The target was an SRPBCC domain-containing protein from Flavobacterium.

Target sequence: MASTIRVSEIYPVPPAEVWQALTDVHCMKFWYFNLKEFRAEPGFTFEFYGGKDENMQYLHRCTVLEVIPNKLLTYSWLYVGFKGISEVSFELTATAQGTLLQLTHSGISSFEQENKDFDCSEFQAGWNYILRISLKQYLTA

Starting minibinder sequence: MRARRRELRRLRDELLARIPEARRERAAEAIDEILAQANDPDADEEELLRAVVRRLRTLREAHRTPSPFLPYIPLTPEEIDALVAYLERRIARQ

Backbone model:
Amino acid sequence: MASTIRVSEIYPVPPAEVWQALTDVHCMKFWYFNLKEFRAEPGFTFEFYGGKDENMQYLHRCTVLEVIPNKLLTYSWLYVGFKGISEVSFELTATAQGTLLQLTHSGISSFEQENKDFDCSEFQAGWNYILRISLKQYLTA
Amino acid sequence: MRARRRELRRLRDELLARIPEARRERAAEAIDEILAQANDPDADEEELLRAVVRRLRTLREAHRTPSPFLPYIPLTPEEIDALVAYLERRIARQ
Repeated sequence: MASTIRVSEIYPVPPAEVWQALTDVHCMKFWYFNLKEFRAEPGFTFEFYGGKDENMQYLHRCTVLEVIPNKLLTYSWLYVGFKGISEVSFELTATAQGTLLQLTHSGISSFEQENKDFDCSEFQAGWNYILRISLKQYLTA
Repeated sequence: MRARRRELRRLRDELLARIPEARRERAAEAIDEILAQANDPDADEEELLRAVVRRLRTLREAHRTPSPFLPYIPLTPEEIDALVAYLERRIARQ
């Protein structure tokens, strides 16, 4: 069975505000990635570097797969120069407390080359930071 | 608005002074982004300083997070800790 990461968090804002944070590059730079351009359109491809220090940077390439405004954003996720491909999904649900965001990152086991940084626990830790600390701070500040 | 811009420039210079000179060019963009994120035009000075501390602590957690996708942060853990300590002392003197 492929490794699948699931992280969920509730933000005290409407789904449209969470959606804007997920899809507007001017918002993203404060909590996520600093992209030059993002369009929530199937087929749109974006790239960014990530890694622990300036000498261990990995080039990510993502392609938007599915978009349901204010509800669902899905894109593929791979590392240029490495085998494998995964998929990330953000699902938004309105609640009495605001918005439930449910992230699923599936297919992580497809990164067949052994690199400790592509281990499932590394992705789990990264998403916990991003959603529970970074995005939470951005939306509640 | 002009008073807040002057306050932010002064704070920026104070934070950069805590960074080793050889590192300041690399650190400056990160400090500018932190100040921009922390700036609430309705906040008083103490509220601004506390917001900067909160952002620095959030970035410090990114350094503790082993992940292939978190962006590189052009402040070292030691630099972040030093900035937090400086700001907390400044808040305490108020």

All structures and outcomes described here were predicted from a structural model and, however plausible, have not been verified by measurement.

## Step 1: position 69

Relative to the starting sequence, replacing F with E at position 69 was predicted to weaken the association with the target greatly. The binder's F69, a loop residue, had nestled among the target's F33, H60, W77, F123, G126, W127 and I130. With glutamate there, the model could not place the binder reliably. Trading a ring for a charge in such aromatic surroundings was a plausible cause, and the starting design remained the parent sequence.

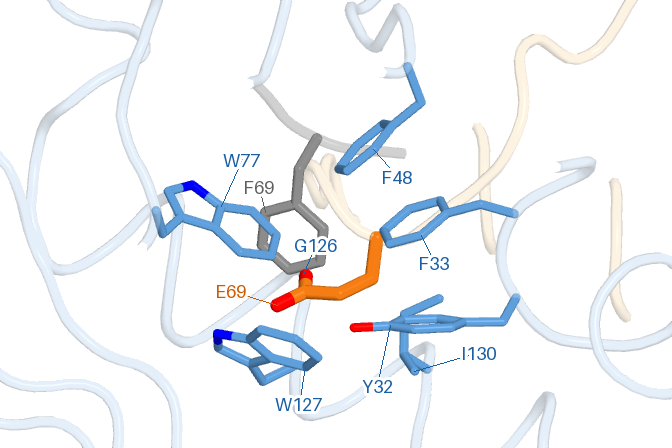
F to E at binder position 69 near the target's F33, W77 and W127, with the old side chain gray, the new one orange and target residues blue. Dashes in these pictures mark polar contacts in a single prediction; the discussion ignores those that don't recur across predictions.

## Step 2: position 65

The predicted outcome of replacing T with V at position 65 was a more stable complex. Both side chains lay against A125 and Y129 on a target helix, so the partners of this binder loop position did not change. Valine has nearly the shape of threonine, with a methyl group in place of the hydroxyl, and probably suited this nonpolar patch better. V65 became part of the parent sequence.

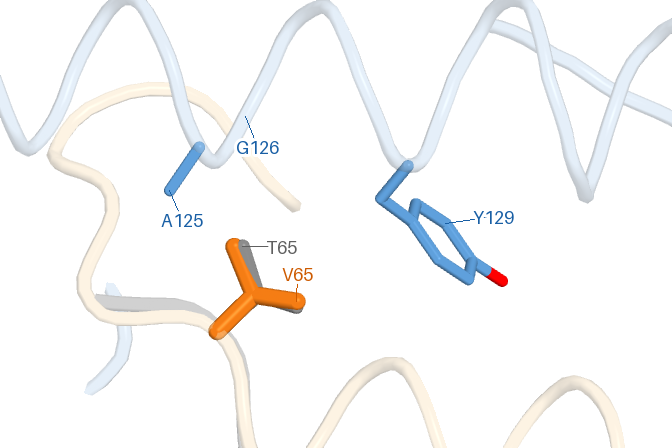
T to V at binder position 65, with the target's A125, G126 and Y129.

## Step 3: position 69

If the binder, now carrying V65, underwent the replacement of F with E at position 69, its complex was expected to form about as readily. This time the glutamate hydrogen-bonded to the target's H60 and Y79 and rested against Y79 and F123. The binder's V65 and S67 gained backbone hydrogen bonds to the target's K52, while its P68 lost several contacts.

The new polar bonds may have made up for the missing ring, although the contacts did not explain why the result differed so much from step 1. The parent sequence kept F69.

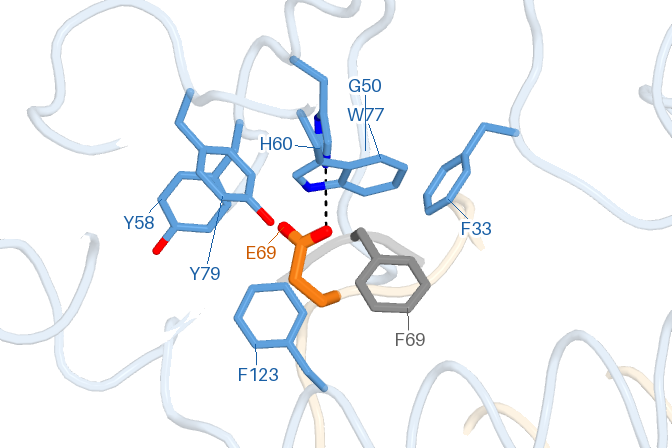
F to E at binder position 69, with the target's H60, W77, Y79 and F123.

## Step 4: position 65

Compared with the parent sequence, replacing V with Y at position 65 weakened the predicted association. Tyrosine kept valine's contacts with the target's A125 and Y129 and also reached I133, and the binder's S67 gained a hydrogen bond to the backbone of the target's E122. Extra contacts were thus no guarantee of improvement. The ring may have been too bulky to sit comfortably against the helix, and V65 stayed.

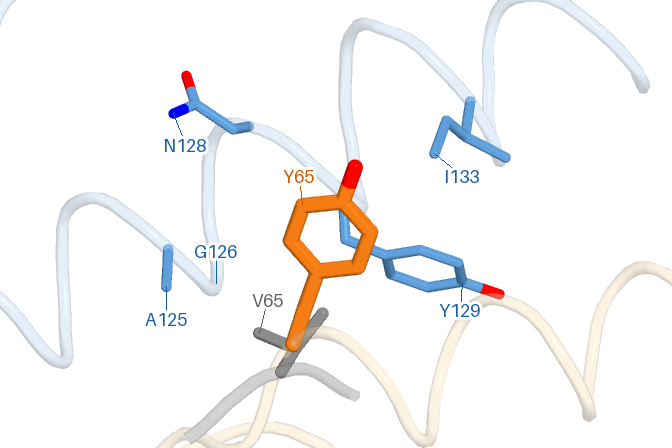
V to Y at binder position 65, with the target's A125, Y129 and I133.

## Step 5: position 61

Replacing E with F at position 61 left the modelled stability of the complex essentially unchanged. In the binder's third helix, E61 had leaned on the target's Y129, and phenylalanine touched both Y129 and I133. However, the backbone hydrogen bond from the binder's T58 to Y129 disappeared, perhaps cancelling any benefit from the added hydrophobic contact. The replacement was not kept.

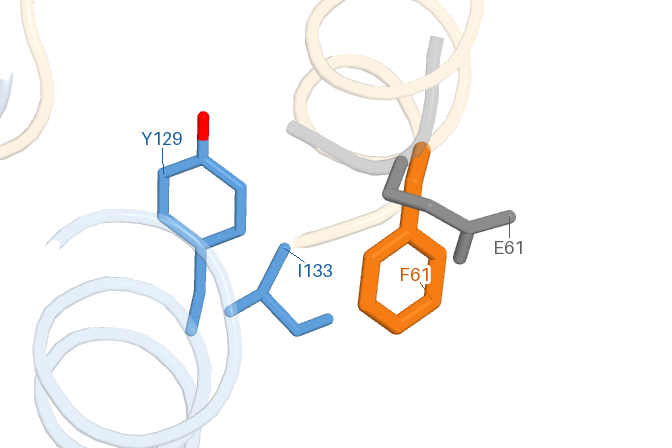
E to F at binder position 61, with the target's Y129 and I133.

## Step 6: position 65

With V replaced by F at position 65, the complex was expected to form far less readily. The ring left the target's A125 and lay against N128, Y129 and I133. Despite some gains elsewhere in the loop, the binder's E61 lost the target's Y129, and its P68 lost both the hydrogen bond to H60 and the contact with F118. As with tyrosine, the inference was that a large ring fitted poorly, here unsettling its neighbors. Valine was retained.

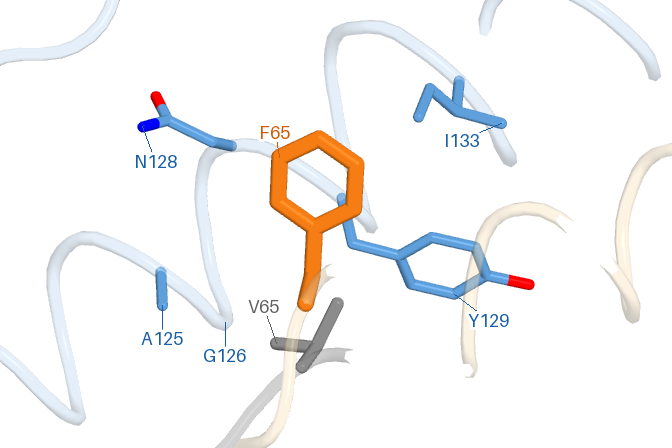
V to F at binder position 65, with the target's A125, N128, Y129 and I133.

## Step 7: position 37

Relative to the parent sequence, replacing Q with N at position 37 did not appreciably alter the predicted association. This residue, in the binder's second helix, touched the target's F30 both before and after. Asparagine carries the same amide on a shorter arm, and that reach was apparently enough. The parent sequence kept Q37.

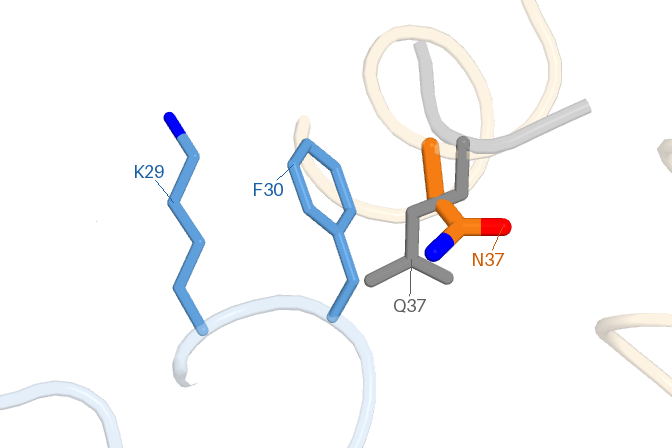
Q to N at binder position 37, with the target's K29 and F30.

## Step 8: position 26

The computed outcome of replacing R with D at position 26 was a complex of about the same stability. From the binder's second helix, R26 had formed a salt bridge with the target's E54, whereas aspartate found no lasting partner. Exposed salt bridges often contribute little because water competes for both charges, which may be why even a charge reversal was tolerated. R26 stayed.

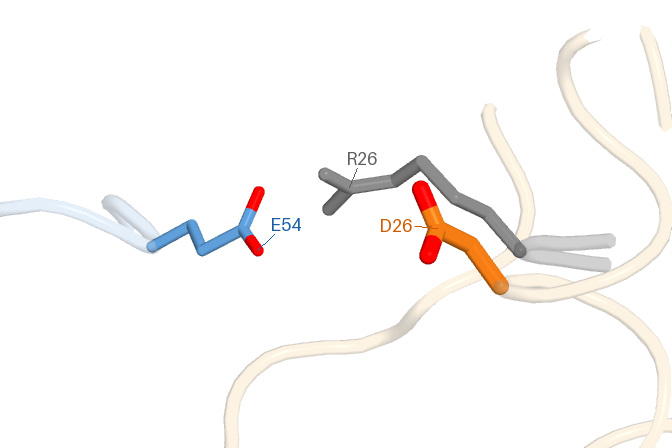
R to D at binder position 26, with the target's E54.

## Step 9: position 67

Were S replaced with E at position 67, the complex would be expected to form much less readily. The binder's serine had only grazed the target's G51, K52, E122 and G126, yet the variant had no dependable bound arrangement. A longer, negative side chain may have crowded the loop or been repelled by E122. Light contact did not necessarily mean spare room, and S67 was kept.

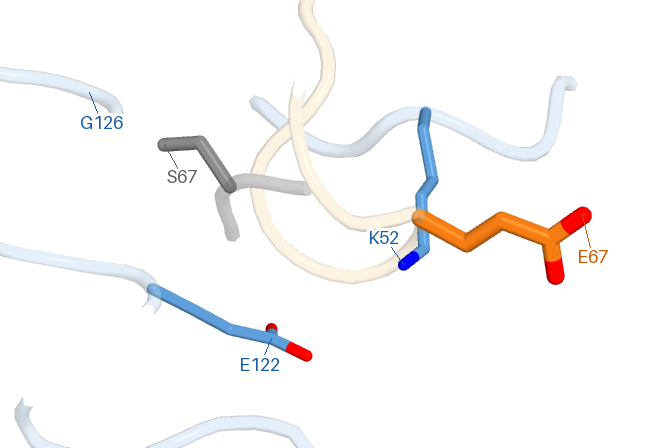
S to E at binder position 67, with the target's K52, E122 and G126.

## Step 10: position 70

Against the parent sequence, replacing L with K at position 70 sharply weakened the predicted association. The binder's L70 had pressed against the target's Y129 and I130 while its backbone hydrogen-bonded to that of G51. With lysine, the model did not settle on a complex. A charged group was probably a poor substitute for leucine's branched hydrocarbon on this hydrophobic surface, and L70 remained.

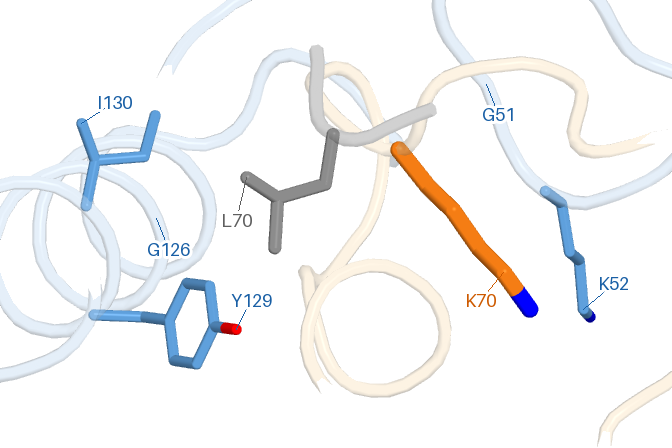
L to K at binder position 70, with the target's G51, Y129 and I130.

## Step 11: positions 43 and 72

Replacing A with I at position 43 together with Y with M at position 72 was predicted to stabilize the complex. Position 43, in a binder loop, had no persistent target contact in either form. At position 72, tyrosine had lain against the target's E54, while the more flexible methionine reached D53, E54 and Q57.

The binder's Q37 also picked up the target's Y138, and its P71 picked up F33, although the R26 salt bridge and a backbone hydrogen bond from P68 to the target's G51 were lost. Neither replacement could be credited alone, and both entered the parent sequence.

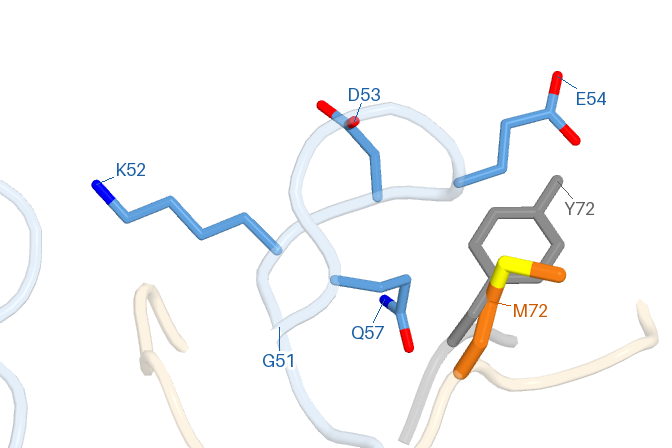
Y to M at binder position 72, with the target's D53, E54 and Q57.

## Step 12: positions 37 and 72

If Q was replaced with M at position 37 and M with A at position 72, the complex was expected to form about as readily. The binder's M37 kept the target's F30 and Y138 and added Q137, while A72 gave up methionine's packing and merely brushed E54 and Q57. The R26 salt bridge returned, and the binder's T58 hydrogen-bonded to Q137. Gains and losses may have balanced, or both positions may simply have been tolerant. Neither replacement was carried forward.

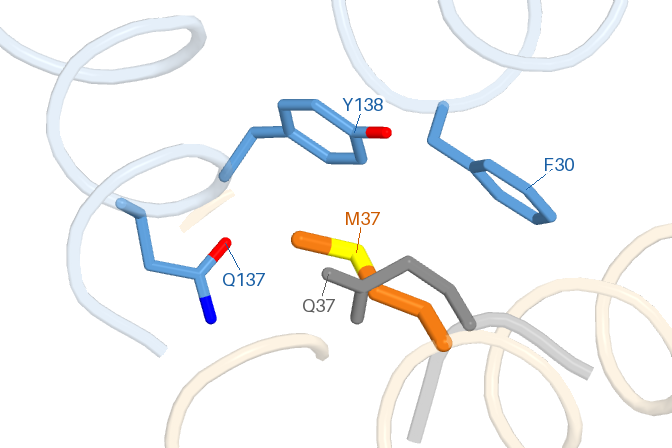
Q to M at binder position 37, with the target's F30, Q137 and Y138.

## Step 13: position 65

Relative to the parent sequence, replacing V with N at position 65 was computed to weaken the association severely. Valine had covered the target's A125 and Y129, but the asparagine variant could not be positioned with any certainty. Asparagine is small, so its polar amide and different branching were likelier causes than bulk. Taken with threonine and the two rings, this suggested a site suited to a compact, nonpolar residue. V65 stayed.

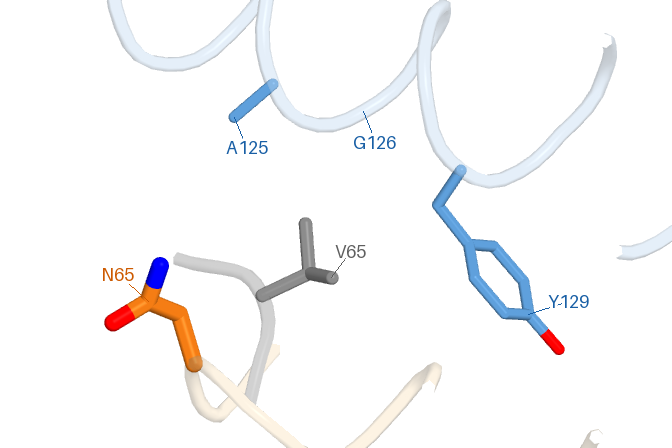
V to N at binder position 65, with the target's A125, G126 and Y129.

## Step 14: positions 26 and 69

The predicted outcome of replacing R with I at position 26 and F with R at position 69 was a far less stable complex. No reliable binding geometry emerged. The binder's R26 had by now only skimmed the target's E54, whereas F69 had sat among F33, H60, W77, F123, G126 and W127. A long, positive side chain in that pocket was the likelier culprit, but the replacements were not tested separately. Both were dropped.

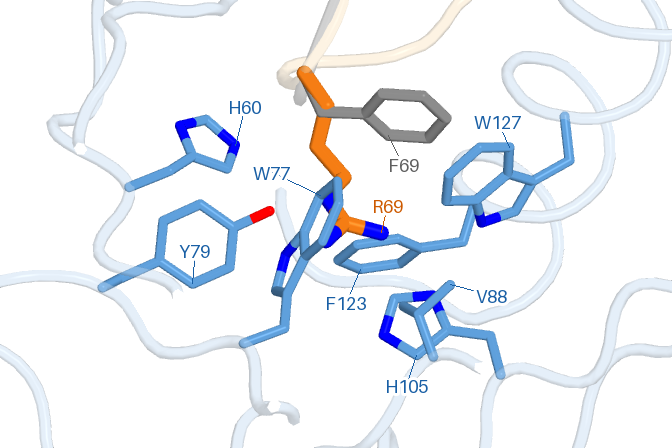
F to R at binder position 69, with the target's H60, W77, F123 and W127.

## Step 15: positions 33 and 69

With E replaced by L at position 33 and F by Y at position 69, the complex was expected to form far less readily. The binder's E33, in its second helix, had made only glancing contact with the target's K29, F30 and N34, while F69 had filled the aromatic pocket. The variant could not be placed convincingly. Tyrosine's added hydroxyl may have fitted badly, but an effect of L33 could not be excluded. The parent sequence was unchanged.

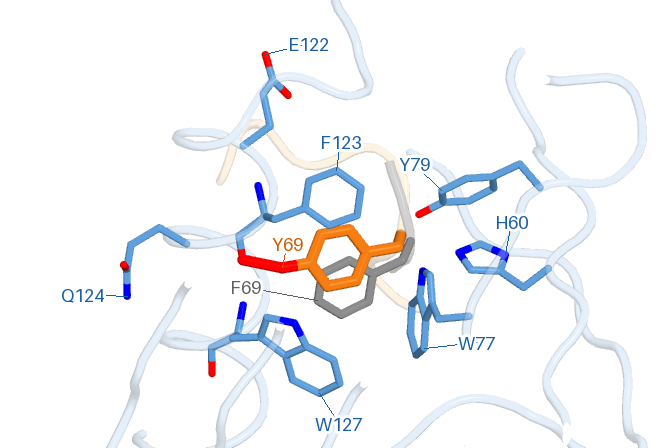
F to Y at binder position 69, with the target's H60, W77, F123 and W127.

## Step 16: position 26

Compared with the parent sequence, replacing R with K at position 26 made little difference to the predicted association. Arginine had been in faint contact with the target's E54, and lysine made no consistent contact despite keeping the positive charge. This agreed with step 8 in suggesting that the position contributed little. R26 was retained.

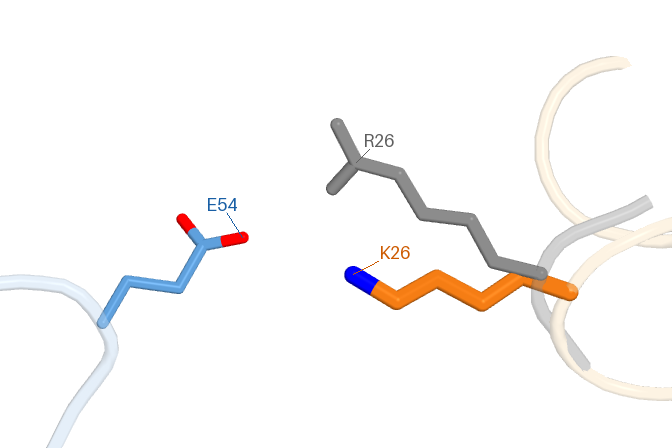
R to K at binder position 26, with the target's E54.

## Step 17: position 68

Replacing P with W at position 68 was predicted to stabilize the complex greatly. The binder's proline had touched the target's F118, E122 and F123, with a backbone hydrogen bond to H60. Tryptophan kept that packing and extended it to G50, G51, M56, Y58, H60, Y79 and D117. Its side chain hydrogen-bonded to the backbone of D117, while its own backbone bonded to K52 and E122.

The indole appeared to fill a largely aromatic hollow that proline had only partly occupied, and removing proline also freed a backbone NH for hydrogen bonding. A few contacts were lost, including that of the binder's F69 with H60, but the binder's H63 gained a backbone hydrogen bond to K52. W68 joined the parent sequence.

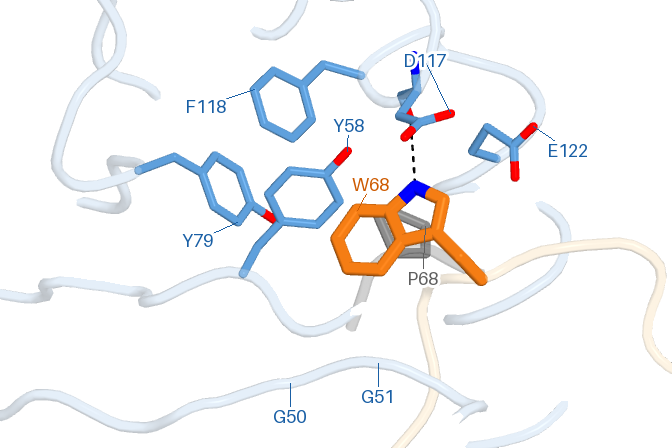
P to W at binder position 68, with the target's G50, G51, Y58, Y79, D117, F118 and E122.

## Step 18: position 69

If F was replaced with V at position 69, the complex was expected to form less readily. Phenylalanine had reached the target's F33, W77, F123, G126 and W127, but valine touched only E122 and F123, and the binder's W68 lost its own contact with F123. Valine was hydrophobic but probably too short to reach into the pocket, and it could offer none of the side-chain hydrogen bonds that glutamate had made in step 3. F69 stayed.

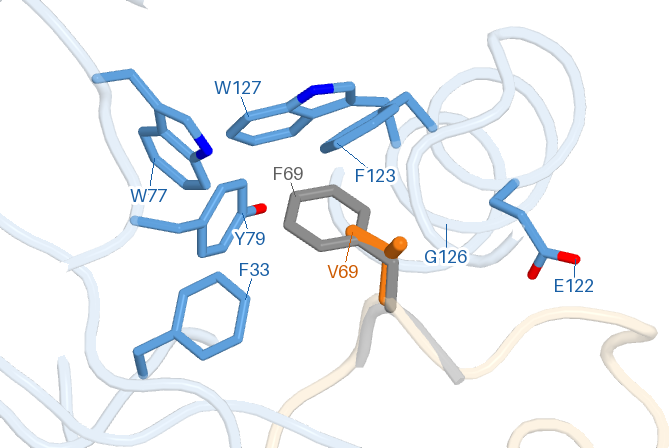
F to V at binder position 69, with the target's F33, W77, E122, F123 and W127.

## Step 19: positions 58 and 71

Relative to the parent sequence, replacing T with V at position 58 and P with Y at position 71 greatly weakened the predicted association. In the binder's third helix, T58 had touched the target's Q137 and made a backbone hydrogen bond to Y129. In the loop, P71 had fitted against the target's Y32, F33 and I130. The variant yielded no trustworthy complex. Swapping a compact, rigid proline for tyrosine may have distorted the loop, though V58 could also have contributed. Neither was kept.

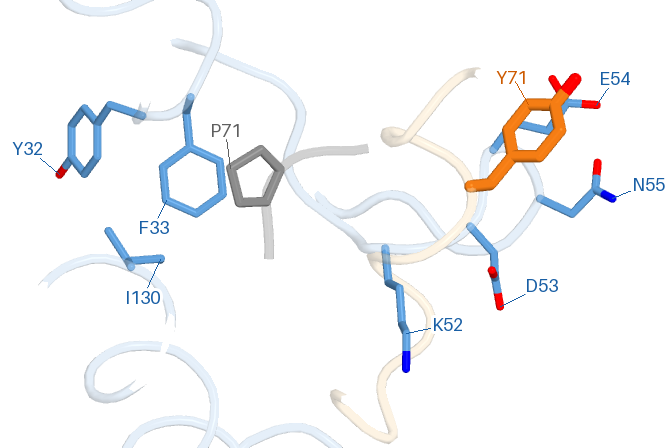
P to Y at binder position 71, with the target's Y32, F33 and I130.

## What the predictions favored

The best design was the one from step 17, which carried A to I at position 43, T to V at position 65, P to W at position 68 and Y to M at position 72. It was predicted to bind far better than the starting design, and its interface was modelled with confidence.

Final sequence: MRARRRELRRLRDELLARIPEARRERAAEAIDEILAQANDPDIDEEELLRAVVRRLRTLREAHRVPSWFLPMIPLTPEEIDALVAYLERRIARQ

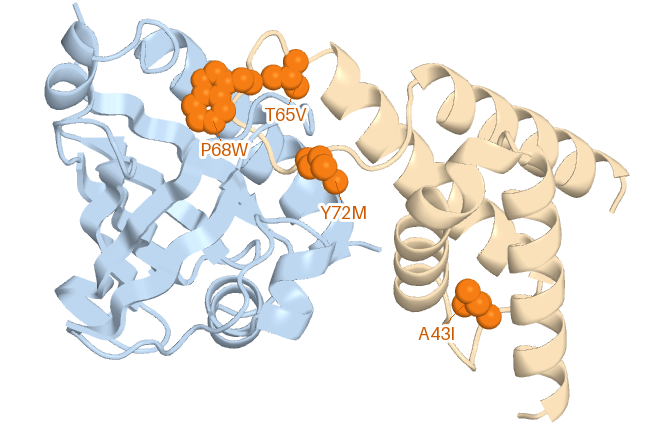
The whole final complex, with the target pale blue, the binder pale orange and the side chains that differ from the start as orange spheres.

The binder loop from position 65 to 73 carried most of the interface, with backbone hydrogen bonds to the target's G51 and K52 alongside its side-chain packing. The predictions favored compact, nonpolar valine at binder position 65, tryptophan at 68 to fill the hollow by the target's Y58, Y79 and F118, and phenylalanine at 69 against W77, F123 and W127. They also supported keeping a small serine at 67, a hydrophobic leucine at 70 and, less certainly, proline at 71. Methionine at 72 helped only as part of a pair, while binder positions 26, 37 and 61 tolerated the single replacements tried.

The predictions argued against aromatic rings or asparagine at position 65, glutamate at 67 and lysine at 70. At position 69, valine fell short, arginine and tyrosine fared badly in paired replacements, and glutamate was very damaging in one setting and neutral in another, so phenylalanine remained the favored choice.